A binder for this site on a lysozyme from Propionivibrio faces a mixed chemical problem. Mostly helical and rich in nonpolar side chains, the surface also carries charges of both signs, so a partner must cover greasy groups without stranding polar ones away from water. The binder here is a nanobody (VHH). All structures and binding effects below come from computation, and none has been measured in a laboratory.

Target sequence: MLLARDLEPLEIYLSAVFPDLTQNEFDALASFCFNVGLRAFETSTMFRMLKAGDKTGAANEFGRWIHGGGKELPGLVRRRADERDLFLGR

Starting nanobody: QVQLQESGGGLVQAGGSLRLSCVASGRTDNSYLMVWFRQAPGKERKFVAAIYRDAINYAESVKGRFTISRDNAKNTVHLQMNSLKPEDTAVYYCHSWDVDDWEQYWGKGTQVTVSS

Modelled complex:
Amino acid sequence: MLLARDLEPLEIYLSAVFPDLTQNEFDALASFCFNVGLRAFETSTMFRMLKAGDKTGAANEFGRWIHGGGKELPGLVRRRADERDLFLGR
Amino acid sequence: QVQLQESGGGLVQAGGSLRLSCVASGRTDNSYLMVWFRQAPGKERKFVAAIYRDAINYAESVKGRFTISRDNAKNTVHLQMNSLKPEDTAVYYCHSWDVDDWEQYWGKGTQVTVSS
């Protein structure tokens, strides 16, 4: 029997909106959405590509999300690269 | 603040139906993830169904028997439960998660008892 207490609302959200994600794709998107927020995700080109089934195009969008306070942040560059690699199973 | 109130629970024979409702007061937009959970005596709380805008998801154990729906005009989410089984016996909780600020809200639960 599953322990329902550990289900995260973000995990429930992603499962509802994208029911066919692989575990790697799911984990990458969860990391991304937690970091940037769901409103930003839902209005993104990444979201539209995912809804259209273009997973390769969506993966390429991670690298665009690297700014904070108007400048590129090296920590976000690394995080987005890691998220993209995870998404692609690399 | 959002307050959630469940209704529609009760005692029903196996094979019967119940319709649960969850009224969300305090907000009128559709930015909330609305979830039904259930918890049987002595068990952990389990996911049942979720709705966010036009996206819907069900636990495998209820697919084809339960239907979640939303009435935005009344800020109400429904769970239509058909072909009920004794293993569906539980307290059913309505849960809401605000996707803009990550605030979570819980109802107090409504008891569903399915007798064999």

Numbering runs sequentially along each chain rather than following an antibody scheme. Every swap is in the binder, and each variant is built on the current lead, initially the starting nanobody.

## Positions 35, 57 and 102

Q: What's the binding verdict on V35->M, N57->F and W102->V?

A: V35 in CDR1 grazes target I12, N57 in CDR2 rests on target S15 and A16, and W102 in CDR3 covers target L10, F34 and L38. The prediction is unfavorable: weaker binding, so the lead stays. No reliable pose emerges. Shrinking tryptophan to valine may uncover a nonpolar patch, though any of the swaps could be responsible.

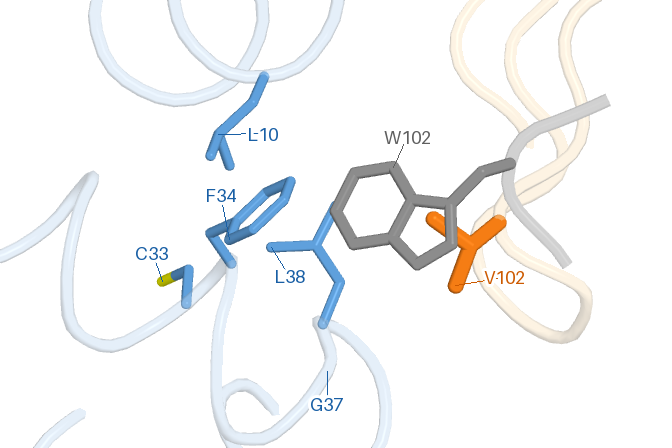
W102->V beside target L10, C33, F34, G37 and L38, with the old side chain gray, the new one orange and target residues blue. In every panel, a dashed line is a polar contact in that particular model; only those that persist from model to model count as bonds in the text.

## Positions 32 and 56

Q: How do Y32->F and I56->T change binding?

A: Y32 in CDR1 has no lasting target contact, and I56 in CDR2 only brushes target A16. Predicted binding stays about as is, and neither swap is kept. F32 still makes no consistent contact and T56 still brushes A16, which suggests both positions are peripheral.

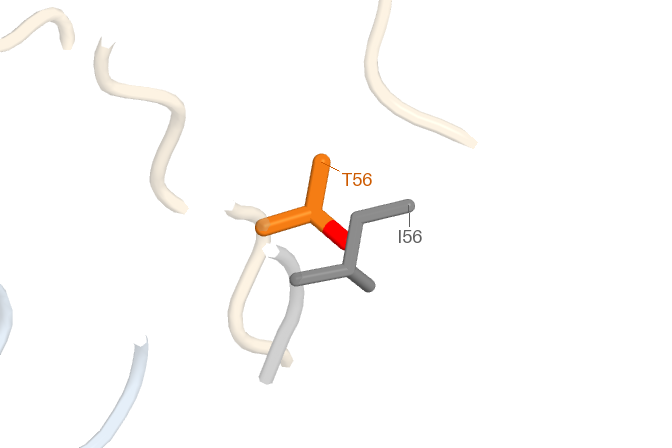
I56->T, with no target residue near enough to draw.

## Positions 35, 57 and 95

Q: Following V35->R, N57->D and H95->N, how does the binder compare with the current lead?

A: V35 grazes target I12, N57 meets target S15 and A16, and H95 in CDR3 skims target P9. The variant is predicted to bind worse and is dropped. Its placement is uncertain, but new charges beside uncharged target residues may lose water without gaining partners.

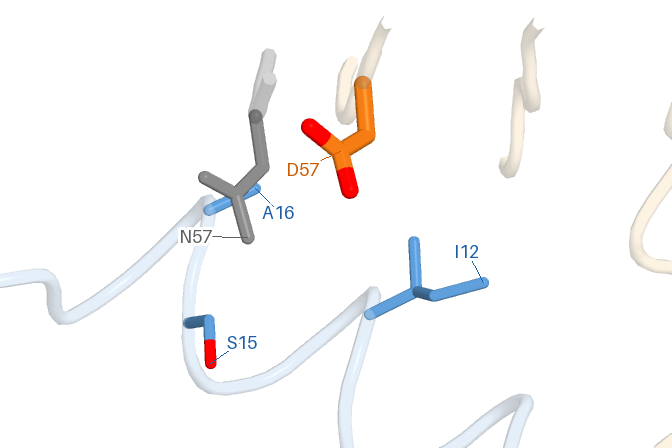
N57->D near target I12, S15 and A16.

## Positions 53, 57 and 97

Q: How does a variant with R53->V, N57->H and W97->Y bind?

A: R53 in CDR2 forms a salt bridge with target E42, N57 meets target S15 and A16, and W97 in CDR3 lies across target P9, L10 and L38. Modelled binding is weaker, and the lead holds. No dependable structure results. Valine cannot form a salt bridge and tyrosine offers less nonpolar surface than tryptophan, so either might contribute.

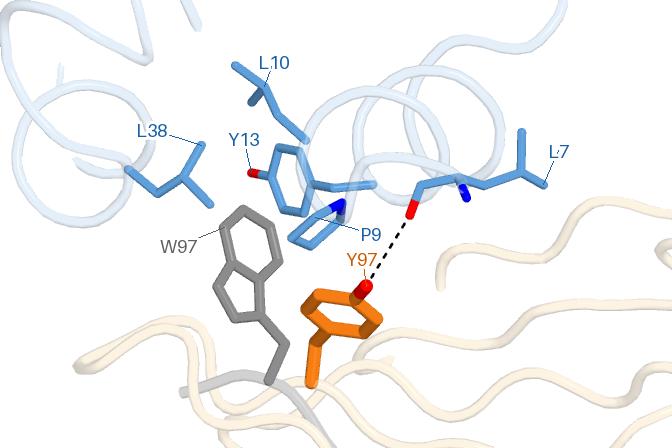
W97->Y among target L7, P9, L10, Y13 and L38.

## Positions 52, 53 and 56

Q: What happens to binding with Y52->P, R53->Y and I56->V?

A: Y52 in CDR2 leans on target Y13 and E42, hydrogen-bonding to the latter. R53 also pairs with E42, while I56 brushes target A16. Predicted binding goes down, and the variant is set aside. The pose is unresolved, perhaps because the glutamate loses its partners or proline distorts the loop.

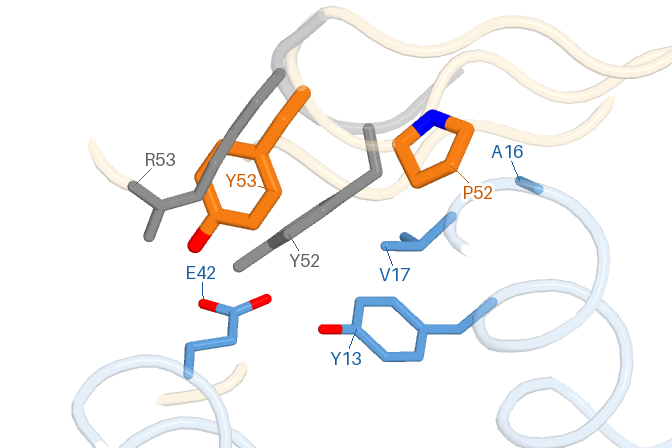
Y52->P and R53->Y, overlaid on the earlier design's pose, near target Y13, A16, V17 and E42.

## Positions 53, 57 and 104

Q: In which direction do R53->K, N57->K and Q104->E push binding?

A: R53 pairs with target E42, N57 meets target S15 and A16, and Q104 in CDR3 skims target P9. The prediction moves sharply upward, making this the current lead. Each new residue keeps its predecessor's contacts, and binder W97 now also reaches target Y13. Such modest changes do not explain so large a gain, and no single swap can claim it.

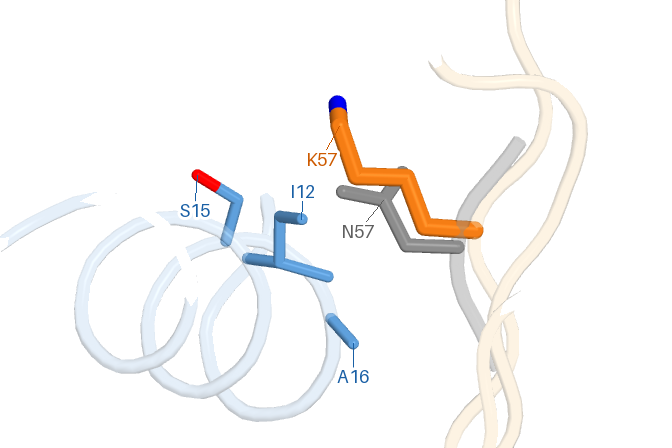
N57->K near target I12, S15 and A16.

## Position 35

Q: What's the verdict on V35->F?

A: In the current lead, V35 sits against target I12. The computed verdict is much weaker binding, so valine stays. The complex cannot be placed reliably. Phenylalanine is nonpolar too, so the likely trouble is a ring too bulky for the space.

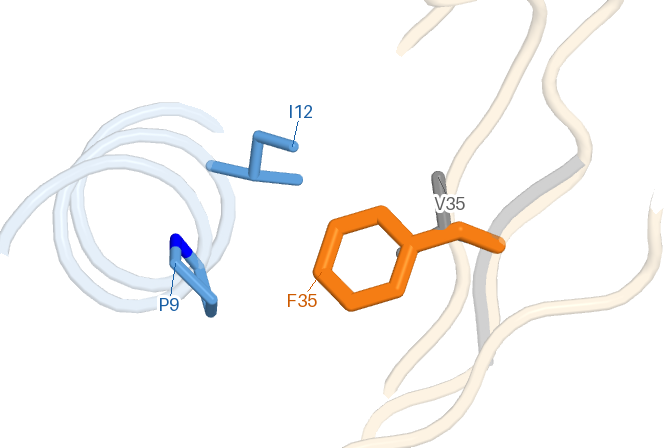
V35->F, overlaid on the earlier design's pose, near target P9 and I12.

## Positions 50, 52 and 57

Q: How do A50->W, Y52->R and K57->S change binding?

A: A50 in CDR2 grazes target I12, Y52 engages target Y13 and E42, and K57 lies along target S15 and A16. The swaps severely erode predicted binding and are discarded. With no trustworthy pose, crowding by tryptophan and loss of the tyrosine ring are only possible causes.

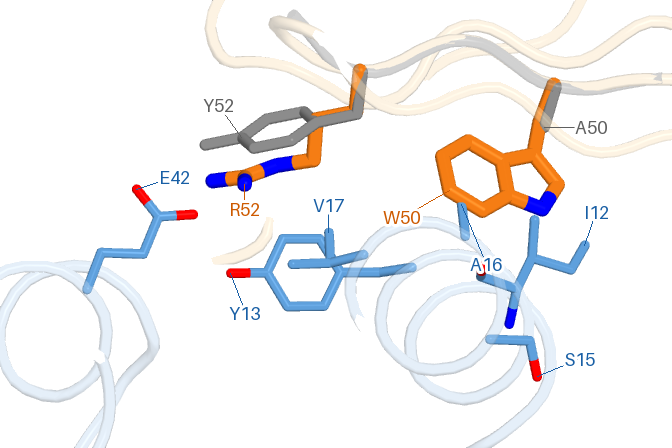
Y52->R and A50->W, overlaid on the earlier design's pose, near target I12, Y13, S15, A16, V17 and E42.

## Positions 33 and 99

Q: After L33->K and V99->D, how does the binder compare?

A: L33 in CDR1 nestles against target P9, I12 and Y13, and V99 in CDR3 touches target L38. The variant is expected to bind far worse, leaving the lead unchanged. No clear pose emerges. Both swaps put charge where nonpolar surfaces meet, which probably makes burial costly.

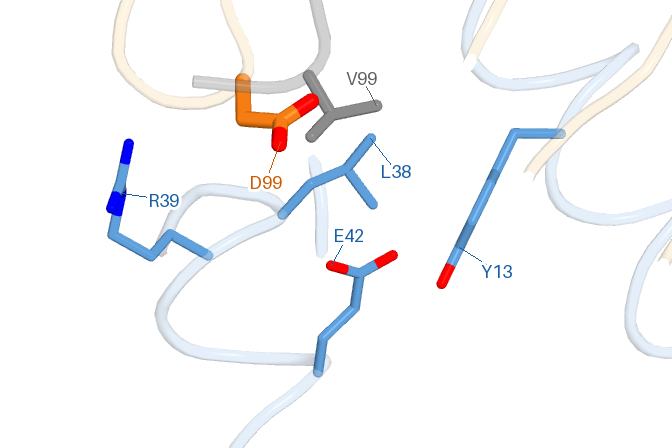
V99->D near target Y13, L38, R39 and E42.

## Position 31

Q: How does the S31->R variant bind relative to the current lead?

A: S31 in CDR1 makes no sustained contact with the target. The variant is predicted to bind more tightly and becomes the lead. R31 forms a salt bridge with target E42 and lies against target R39. That brings positive charges close together, but the new ion pair and packing apparently outweigh the repulsion.

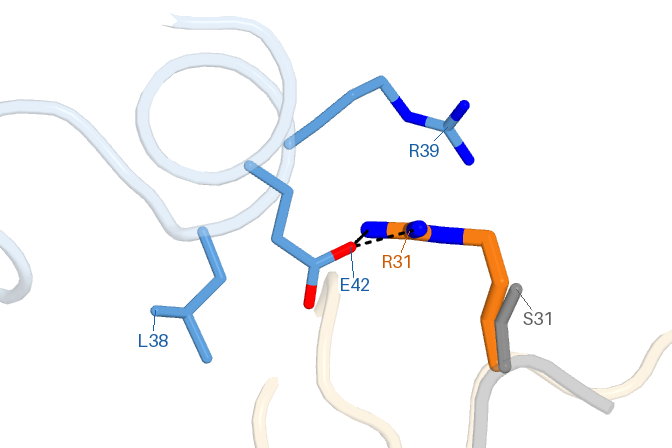
S31->R near target L38, R39 and E42.

## Positions 50 and 100

Q: What happens with A50->Y and D100->Y?

A: A50 grazes target I12, and D100 in CDR3 forms a salt bridge with target R39. Predicted binding falls steeply, and neither swap is kept. The model finds no convincing arrangement. A ring at 50 may not fit, and removing the aspartate may leave R39 uncompensated beside binder R31.

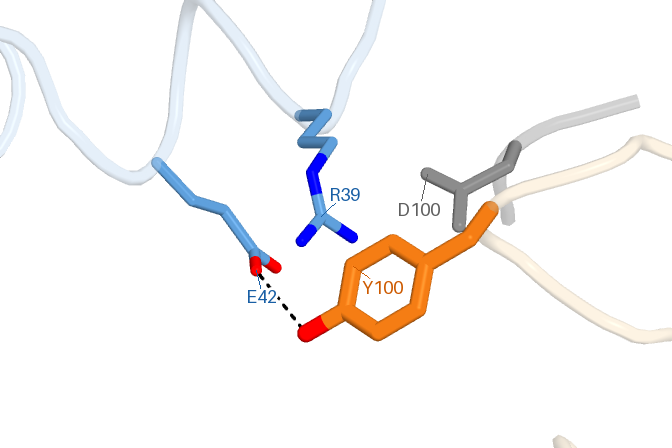
D100->Y near target R39 and E42.

## Positions 33 and 95

Q: Which way do L33->Q and H95->E push binding?

A: L33 contacts target P9, I12 and Y13, while H95 skims P9. Computed binding moves upward, and this becomes the lead. Q33 still fits against I12 and Y13 and hydrogen-bonds to the backbone of P9 and Y13. E95 forms a salt bridge with target R5. In the binder framework, F37 trades target E8 for R5, and E44 reaches target A4 and R5. Each new polar group finds a partner, a likely reason the pair helps.

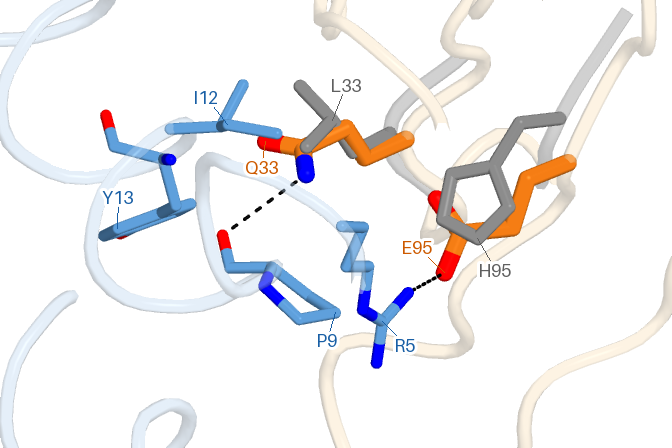
L33->Q and H95->E with target R5, P9, I12 and Y13.

## Positions 31 and 95

Q: What's the binding verdict on R31->K and E95->T?

A: R31 lies against target R39 and pairs with target E42, while E95 pairs with target R5. The prediction is strongly unfavorable, so the lead stands. K31 remains near the like charge of R39 without bridging to E42, and T95 has no lasting contact. The binder shifts, and Q33 loses its hold on target I12 and Y13. The missing salt bridges probably matter, though their shares cannot be separated.

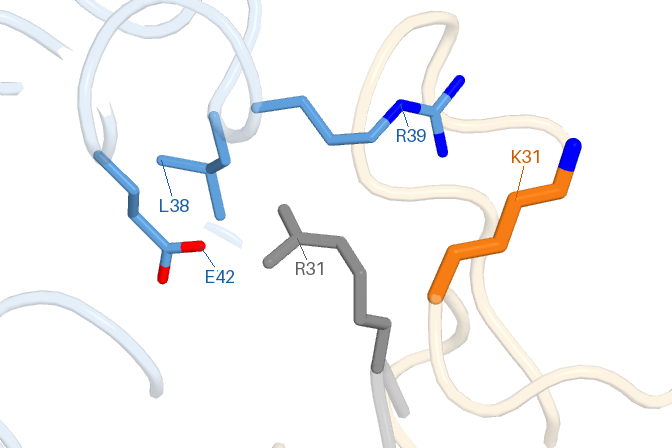
R31->K near target L38, R39 and E42.

## Position 35 again

Q: How does V35->Y change binding?

A: V35 sits against target I12. The swap greatly erodes modelled binding and is dropped. Y35 meets target E8 instead, the binder moves, and Q33 loses its contact and hydrogen bond with target Y13. As with phenylalanine, an aromatic ring seems too large here.

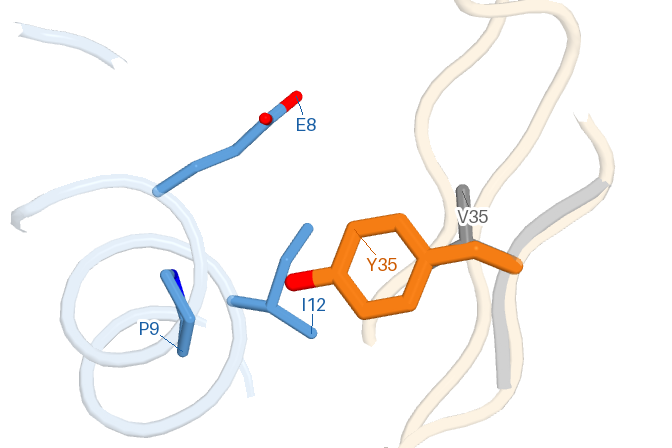
V35->Y near target E8, P9 and I12, with the old binder overlaid on the new pose.

## Position 52

Q: Following Y52->L, how does the binder compare with the current lead?

A: Y52 contacts target Y13 and E42 and hydrogen-bonds to E42. The variant is predicted to bind far worse, so tyrosine stays. L52 keeps Y13 but loses E42. As the pose shifts, binder R31 loses its salt bridge, and Q33 loses target I12 and its hydrogen bond to target P9. Tyrosine's ring and hydroxyl appear to steady the neighboring interactions.

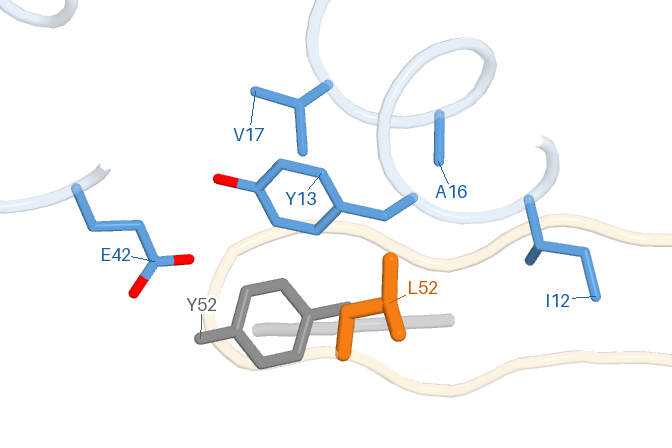
Y52->L near target I12, Y13, A16, V17 and E42.

## Positions 99 and 102

Q: How does a variant with V99->L and W102->Y bind?

A: V99 touches target Y13 and L38, and W102 covers target L10, C33, F34 and L38. Expected binding is weaker, and the lead holds. L99 keeps the same neighbors. Y102 still touches F34 and L38 and hydrogen-bonds to the backbone of C33 and L38, but leaves L10. Those bonds may not repay the lost nonpolar coverage, although the larger leucine could also contribute.

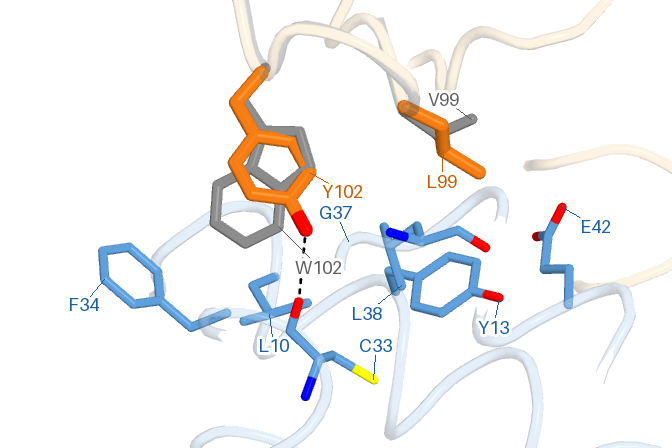
W102->Y and V99->L among target L10, Y13, C33, F34, G37, L38 and E42.

## Positions 33 and 57

Q: What happens when Q33->L and K57->N restore the starting residues?

A: Q33 contacts target I12 and Y13 and hydrogen-bonds to the backbone of P9 and Y13, while K57 lies along target S15 and A16. Predicted binding drops sharply, and the variant is discarded. L33 touches P9 and I12 without hydrogen bonds, and N57 retains only A16. Binder F37 and E44 also lose target R5. This suggests that glutamine, lysine or both help seat the binder.

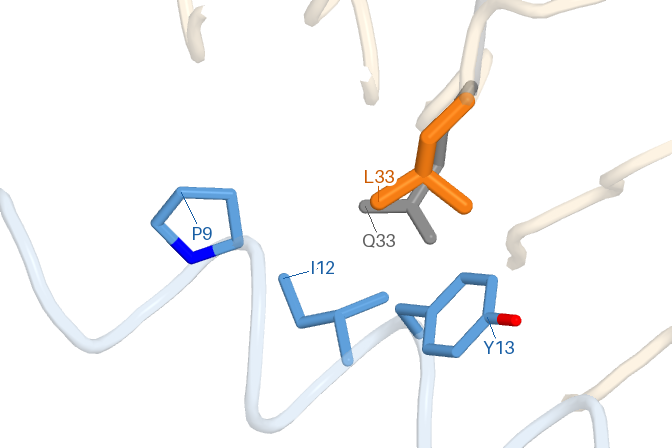
Q33->L near target P9, I12 and Y13.

## What this target wants

The best design overall carries S31->R, L33->Q, R53->K, N57->K, H95->E and Q104->E. It is predicted to bind far better than the start, with a confidently modelled interface.

Final nanobody: QVQLQESGGGLVQAGGSLRLSCVASGRTDNRYQMVWFRQAPGKERKFVAAIYKDAIKYAESVKGRFTISRDNAKNTVHLQMNSLKPEDTAVYYCESWDVDDWEEYWGKGTQVTVSS

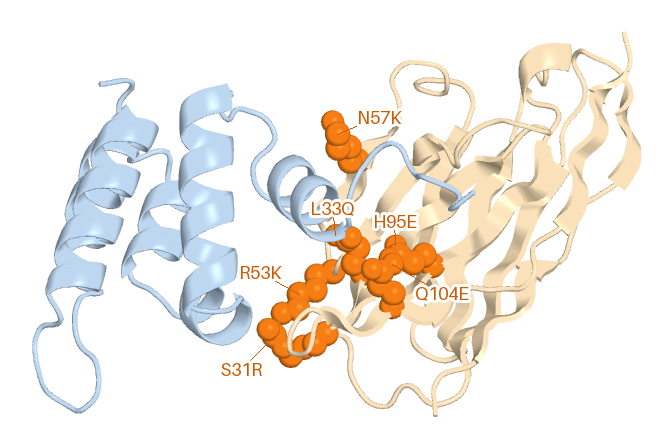
The whole final complex, with the target pale blue, the binder pale orange and side chains that differ from the start as orange spheres.

The predictions favor broad nonpolar coverage from CDR3, with W97, V99 and W102 spread over the patch around target L10, Y13, F34 and L38. Near target I12 they favor a compact valine at binder position 35, alongside framework F37 and F47.

They also favor polar groups with definite partners. On the binder, R31 and Y52 engage target E42, D100 pairs with target R39, E95 and E104 pair with target R5, and Q33 bonds to the target backbone. K57 lies along target S15 and A16, and framework R45 and F47 add hydrogen bonds to the target loop around A4 and D6. K53 is carried along without a clear contact in the final model.

The clearest things to avoid, each supported by single swaps, are aromatic rings at 35 and leucine in place of Y52. Combined swaps also argue, less directly, against bulk at 50, smaller replacements for the tryptophans, unpaired charges on the nonpolar patch and removal of the salt bridges.